Student: How does a binder grip a site made mostly of greasy side chains, with a few polar groups that need partners once water is displaced?

Tutor: It has to match shape and chemistry together. Here the target is a DUF7793 domain-containing protein from a Gammaproteobacteria bacterium, and the binder is a nanobody. Every structure and binding effect we discuss is computed, not measured.

Student: The target sequence is: MDRLETDKLTLLVVEGKYLHLTIHSDEEITLEDVPAVVEFLDQFTEPVPILIERRGRYSISAAVQIAMYKGTKRRLKAVAYLERDYLDSLLTRIARVSYFQHTKVKSFYTREDAVEWLKSAFNSAPIEPGPHDRNTE

The starting nanobody is: QVQLQESGGGLVQSGGSLRLSCAASRNSVILDYMGWYRQAPGNQRELVASILKGGETGYVDSVKGRFTISRDIAENTVYLQMNSLNPEDTAVYYCKGVLAGFLGNQDYWGKGTQVTVSS

Computed backbone of the complex, before any changes:
């Protein structure tokens, strides 16, 4: 699958090289949203680079963020955040320490810089979905 | 879940001092960002001072040298020491806390405490 689209978020495979997660809802992100994202990432045989764009005015509890991270962390090779302002970038540095002990994480203010970083660090081969039933936890 | 409770507001004469406290609820996590904001009648809520979990602080220009933000990690409490107060500091002061997260930040707001500086 190259695309997951829900009423709250979109996940895209871009150029076969990275994922783009956009959270575009104004509604709360809940535990019910977690399985679809986890299943989308579990289709890949190797950890993948991801761009995260936090666009909407959604809310999300700490418990849901922990569940989302725990369900996806072993599939995350590198995480680029597209930041809206300076406060976002400060908070991403803190999230890096709290969540990402073995994953490369970086903040950017432009999509072009974020994509360049993701591609140049990880431009060996296209990311490939694997057999879904062989990656079941 | 985090609940924030401000205290220390009141009436003070110009040139005086106040110390505001904002305590996070007992079983809450240590917040990554805590800040004081203020709102005078007819104005938007504005940042006054902030502190990160690692100790980095920030201040709006109008309070630099007069106000000091600090925190007690063990008590999960942030303080605002306000010295050399003037009538333009009169406002409701709000505590804000933020947890940084994987997919977004979680904001918490206190109910506010009134600070009134008489001339």
């Amino acid at each position: 699958m190259d695309r997951l689209e829900t009423d709250k978020l979109t996940l895209l495979v871009v150029e076969g090289k990275y994922l783009h997660l956009t959270i575009h809802s104004d509604e709360e992100i809940t535990l019910e949203d977690v399985p679809a994202v986890v299943e989308f990432l579990d289709q890949f045989t190797e950890p993948v680079p991801i761009l995260i764009e936090r666009r909407g005015r959604y809310s999300i509890s700490a418990a849901v963020q922990i569940a989302m991270y725990k369900g996806t962390k072993r599939r995350l090779k590198a995480v680029a955040y597209l930041e809206r302002d300076y406060l976002d970038s400060l908070l991403t540095r803190i999230a890096r320490v709290s969540y990402f002990q073995h994953t490369k994480v970086k903040s950017f203010y432009t999509r072009e810089d974020a994509v360049e970083w993701l591609k140049s660090a990880f431009n060996s081969a296209p990311i490939e979905p694997g057999p879904h039933d062989r990656n079941t936890e | 879940q985090v609940q924030l409770q401000e205290s220390g507001g009141g009436l003070v004469q110009s040139g005086g001092s106040l110390r505001l406290s904002c305590a996070a609820s007992r079983n809450s996590v240590i917040l990554d960002y805590m800040g004081w904001y203020r709102q005078a009648p007819g104005n938007q809520r504005e940042l006054v001072a902030s502190i990160l979990k690692g100790g980095e602080t920030g201040y709006v220009d109008s309070v630099k040298g007069r106000f000091t933000i600090s925190r007690d990690i063990a008590e999960n409490t942030v303080y605002l020491q306000m010295n050399s107060l003037n009538p333009e500091d009169t406002a409701v002061y709000y505590c804000k806390g933020v947890l940084a997260g994987f997919l977004g930040n979680q904001d918490y707001w206190g109910k506010g405490t009134q600070v009134t500086v008489s001339s």

Numbering runs sequentially along each chain, without an antibody scheme. We compare each design with the best so far, the reference.

I begin with V98S in the binder's CDR3, where valine rests against target L91. If I'm considering ordering it, should I expect better or worse binding?

Tutor: Better; predicted binding improves, and V98S enters the reference. Serine still touches L91, and binder Q106 gains contact with target S61. Losing valine's branch may let the loop settle more comfortably.

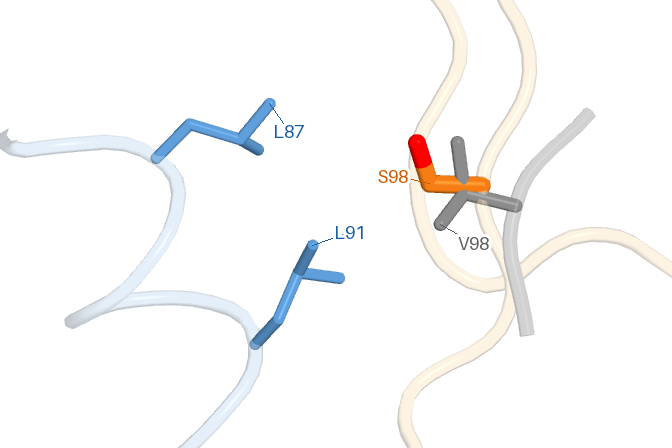
V98S near target L87 and L91, with the old side chain gray, the new one orange and target residues blue. Each close-up shows one of several predicted models, with close polar atoms joined by dashes; the text follows the consensus of the predictions, so the two can differ.

Student: In CDR3, G101 only grazes target Q65, Y81, A95 and Y99. What does G101P do to binding?

Tutor: Negative, strongly so in the prediction. No reliable binding arrangement emerges. Proline restricts the backbone and lacks an amide hydrogen, so it may forbid a turn that glycine allows.

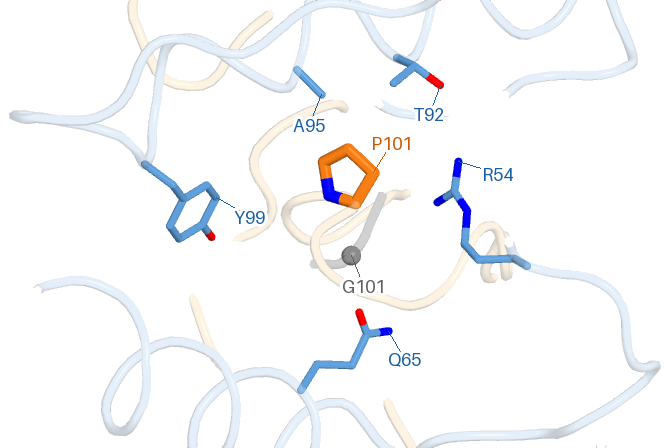
G101P with target R54, Q65, A95 and Y99.

Student: L52 in CDR2 leans on target L90. Is L52V enhancing, neutral or detrimental?

Tutor: Neutral, as modelled, so leucine stays. Valine touches both L90 and I94, suggesting that either aliphatic side chain suits this patch.

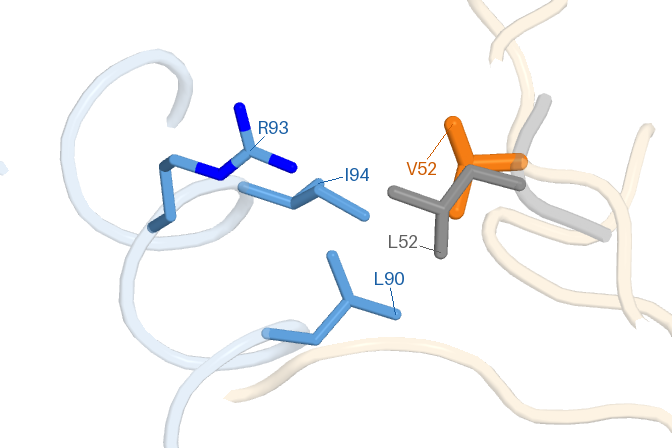
L52V with target L90, R93 and I94.

Student: Y33 in CDR1 lies against target L87. Is Y33L predicted to bind more strongly?

Tutor: No, it appears comparable, and tyrosine remains. Leucine reaches target L87 and L91, while binder L47 also meets L87. Nonpolar contact seems sufficient here, with or without a ring.

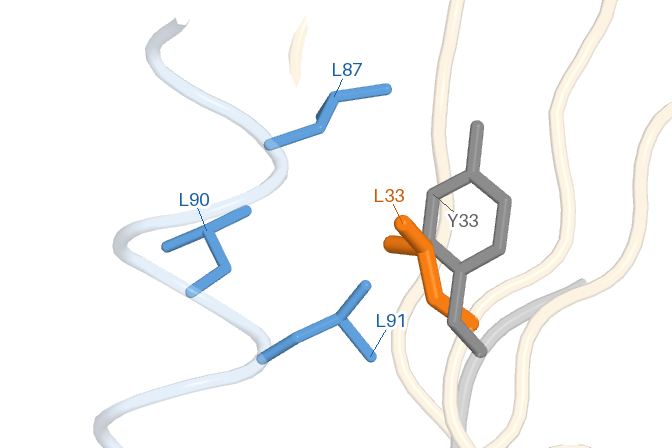
Y33L with target L87, L90 and L91.

Student: Next come L52R and F102M together. L52 touches target L90. In CDR3, F102 sits among target I52, M68, Y69, L76, Y99 and F100, its backbone hydrogen-bonding to Q65 and Y81. Better or worse?

Tutor: Far worse by prediction, so neither is kept. The complex has no dependable pose. Arginine brings charge to a greasy patch and methionine gives up a rigid ring, but we cannot assign blame to either alone.

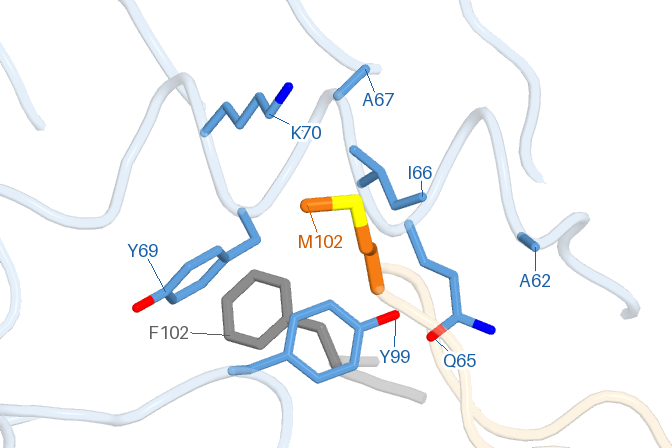
F102M, overlaid on the reference pose, near target Q65, I66, Y69 and Y99.

Student: What is the effect of F102H alone, in that same pocket?

Tutor: Negative, with a large predicted loss and again no trustworthy pose. Histidine is a smaller, more polar ring, and its nitrogens probably find too few partners among those hydrophobic walls.

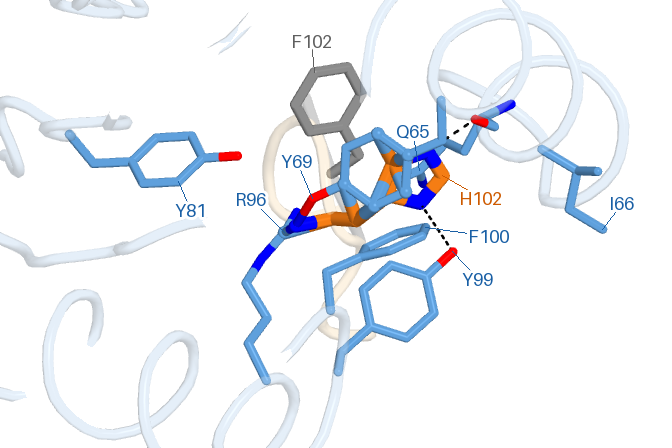
F102H with target Q65, Y69, Y81, Y99 and F100.

Student: Now V29W with G104M. V29 in CDR1 has no lasting target contact, while G104 in CDR3 makes a backbone hydrogen bond to target Q65. How would you classify the pair?

Tutor: Enhancing, in the model, and both join the reference. W29 covers target A62 and I66. M104 keeps the Q65 bond and lies against Y58 and I60, while binder G101 gains a backbone bond to target R54. Binder A100, L103 and Q106 lose their packing against I94, I60 and S61, respectively. Newly buried nonpolar surface probably outweighs those losses, though neither replacement can take the credit alone.

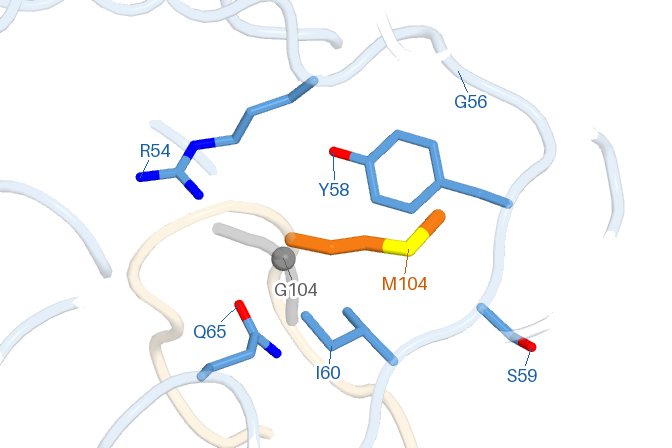
G104M with target R54, Y58, I60 and Q65.

Student: A100 in CDR3 touches target L91. Is A100W expected to bind more strongly?

Tutor: No, it appears to bind much more weakly, and alanine stays. No convincing pose is found. An indole probably cannot fit where a methyl group meets the helix.

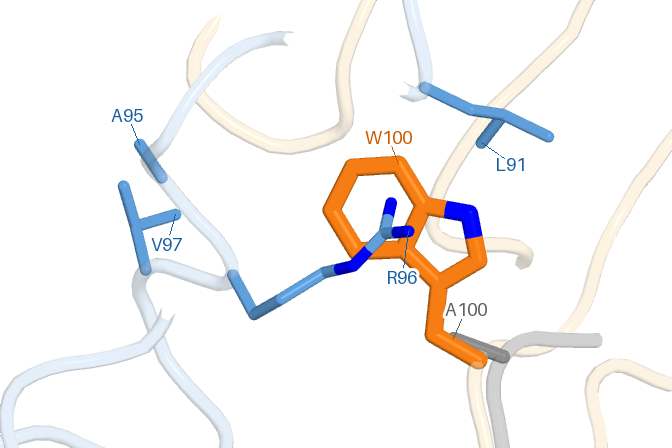
A100W with target L91, A95, R96 and V97.

Student: In CDR1, D32 contacts target I94 and Y33 contacts L87. Would a design with D32L and Y33W be a better or worse one to order?

Tutor: Worse; predicted binding drops sharply, so we keep neither. With no credible pose, the cause is uncertain. Tryptophan may crowd the helix, or aspartate may support the loop's shape.

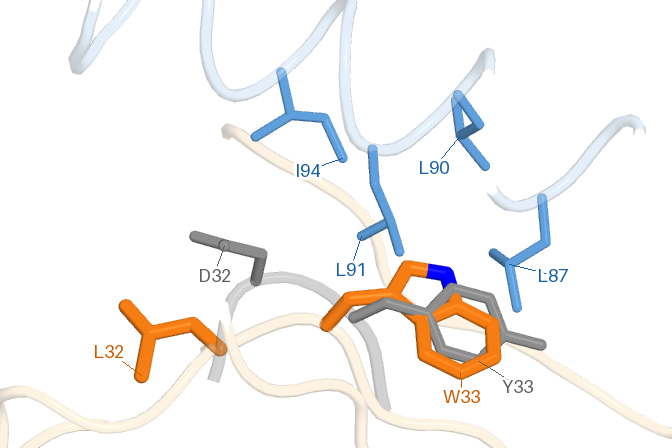
Y33W and D32L, overlaid on the reference pose, near target L87, L90, L91 and I94.

Student: E56 in CDR2 starts out salt-bridged to target R93, but only brushes it in the current reference. Your word for E56W?

Tutor: Neutral, computationally, and glutamate remains. Tryptophan finds no consistent target contact, so this position probably contributes little.

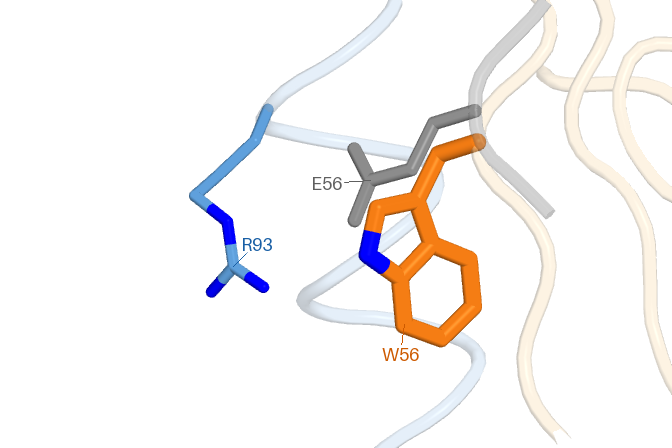
E56W with target R93.

Student: F102 now nestles against target I52, M68, Y69, L76 and F100. Is F102Y enhancing, neutral or detrimental?

Tutor: Detrimental in the prediction, so phenylalanine stays. Tyrosine keeps the backbone bonds, hydrogen-bonds to target T72 and touches Y99, but loses I52 and L76. Binder A100 regains I94, while G101 loses its R54 bond. The hydroxyl seems to shift the ring, costing more than its hydrogen bond repays.

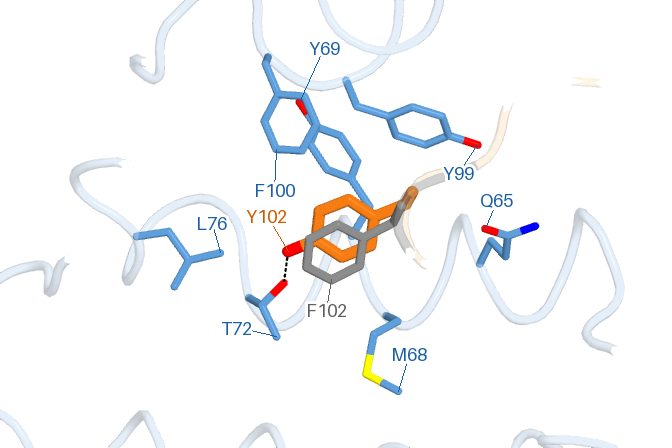
F102Y with target M68, Y69, T72, L76, Y99 and F100.

Student: S98 sits against target L91. Is S98N predicted to strengthen binding?

Tutor: No, it appears to weaken it, and serine is retained. Asparagine still touches L91 and binder L103 regains I60, but the bond from G101 to target R54 disappears. The amide may disturb the loop.

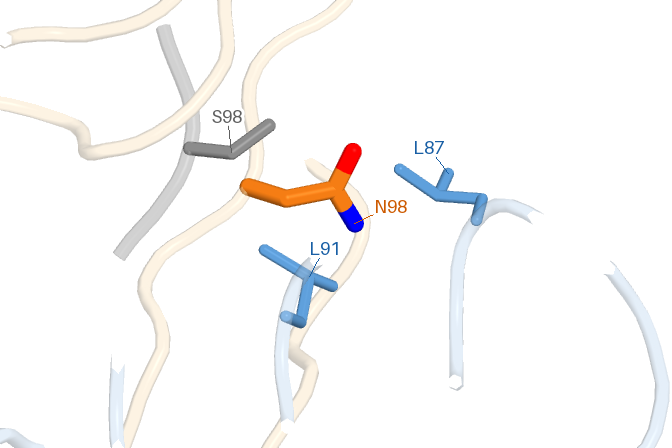
S98N with target L87 and L91.

Student: Q106 in CDR3 hydrogen-bonds to target Q65 and the backbone of I60. Should I expect better or worse from Q106L?

Tutor: Better; modelled binding improves, and Q106L enters the reference. Leucine gives up those bonds and rests on target A62, while binder L103 loses a backbone bond to Y58. The glutamine's bonds may offer little advantage over bonding to water, making nonpolar contact the better trade.

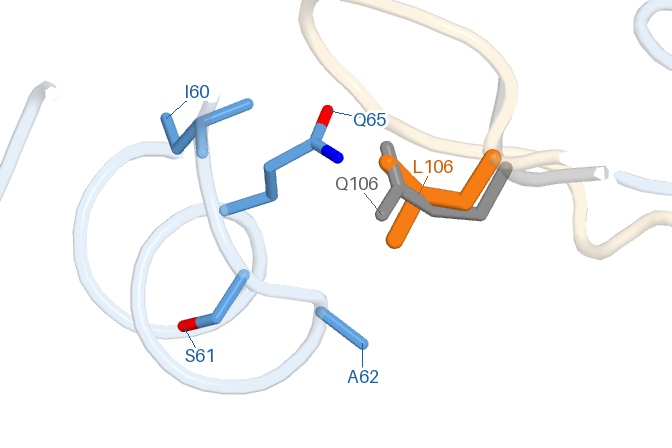
Q106L with target I60, S61, A62 and Q65.

Student: Back at S98, beside target L91, what is the effect of S98L?

Tutor: Neutral, as predicted, so serine remains. Leucine touches L87 as well as L91, and binder F102 gains packing against Q65. Since serine and leucine perform alike while valine and asparagine each trail serine, neither size nor polarity alone explains this position, and the contacts don't settle it.

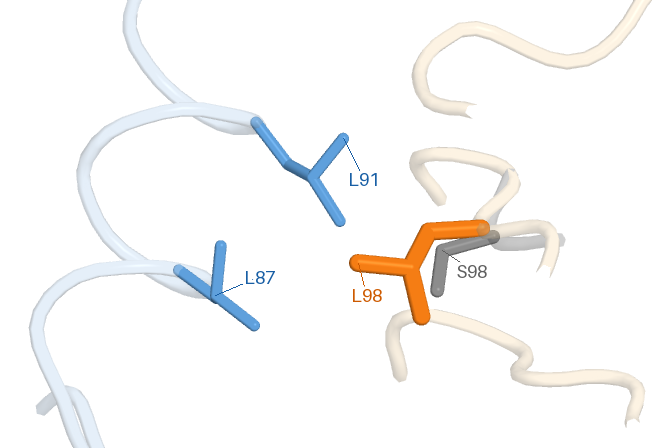
S98L with target L87 and L91.

Student: F102 still occupies the pocket of target I52, M68, Y69, L76 and F100. How do you classify F102T?

Tutor: Detrimental, by a large predicted margin, and it is dropped. Threonine keeps the backbone bonds, adds a bond to the Q65 backbone and touches Y69, Y99 and F100, but loses I52, M68 and L76. Binder L103 loses L21 and its R54 bond. New contacts from binder A100, N105 and L106 to target I94, R54 and I60 apparently cannot make up for an underfilled pocket.

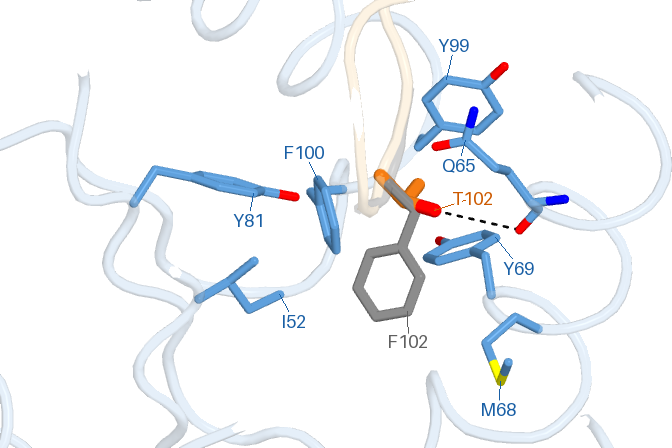
F102T with target I52, Q65, M68, Y69, Y81 and F100.

Student: Which design comes out best overall?

Tutor: The one carrying V29W, V98S, G104M and Q106L. It is predicted to bind far better than the start, with moderate confidence in its interface.

Its sequence is: QVQLQESGGGLVQSGGSLRLSCAASRNSWILDYMGWYRQAPGNQRELVASILKGGETGYVDSVKGRFTISRDIAENTVYLQMNSLNPEDTAVYYCKGSLAGFLMNLDYWGKGTQVTVSS

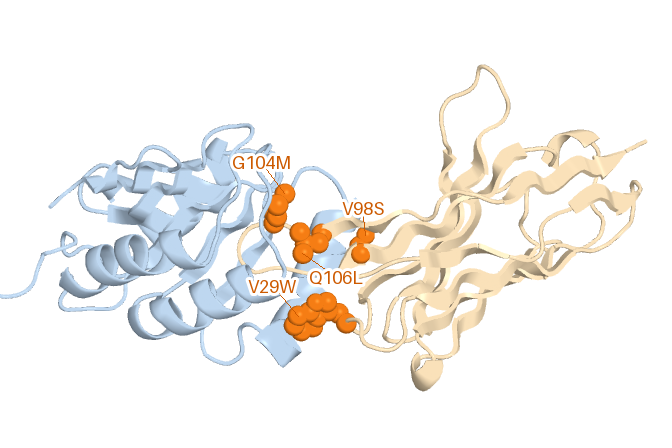
The final complex, with the target pale blue, the binder pale orange and side chains that differ from the start as orange spheres.

Student: So what does this target want from a binder?

Tutor: The predictions favor a CDR3 anchored by F102 in the hydrophobic pocket, with L103 beside it against target L21, I52 and M68. Backbone bonds from binder residues 101 to 104 satisfy target R54, Q65 and Y81. Around that core, they favor nonpolar cover: W29 and M104, tested only together, over target A62, I66, Y58 and I60, and L106 on A62.

Along the target helix from L87 to I94, they accept serine or leucine at binder position 98, tyrosine or leucine at 33, and leucine or valine at 52, while position 56 seems to matter little. They argue against a smaller or more polar residue at 102, proline at 101, tryptophan at 100, valine or asparagine at 98, and the pairs D32L with Y33W and L52R with F102M.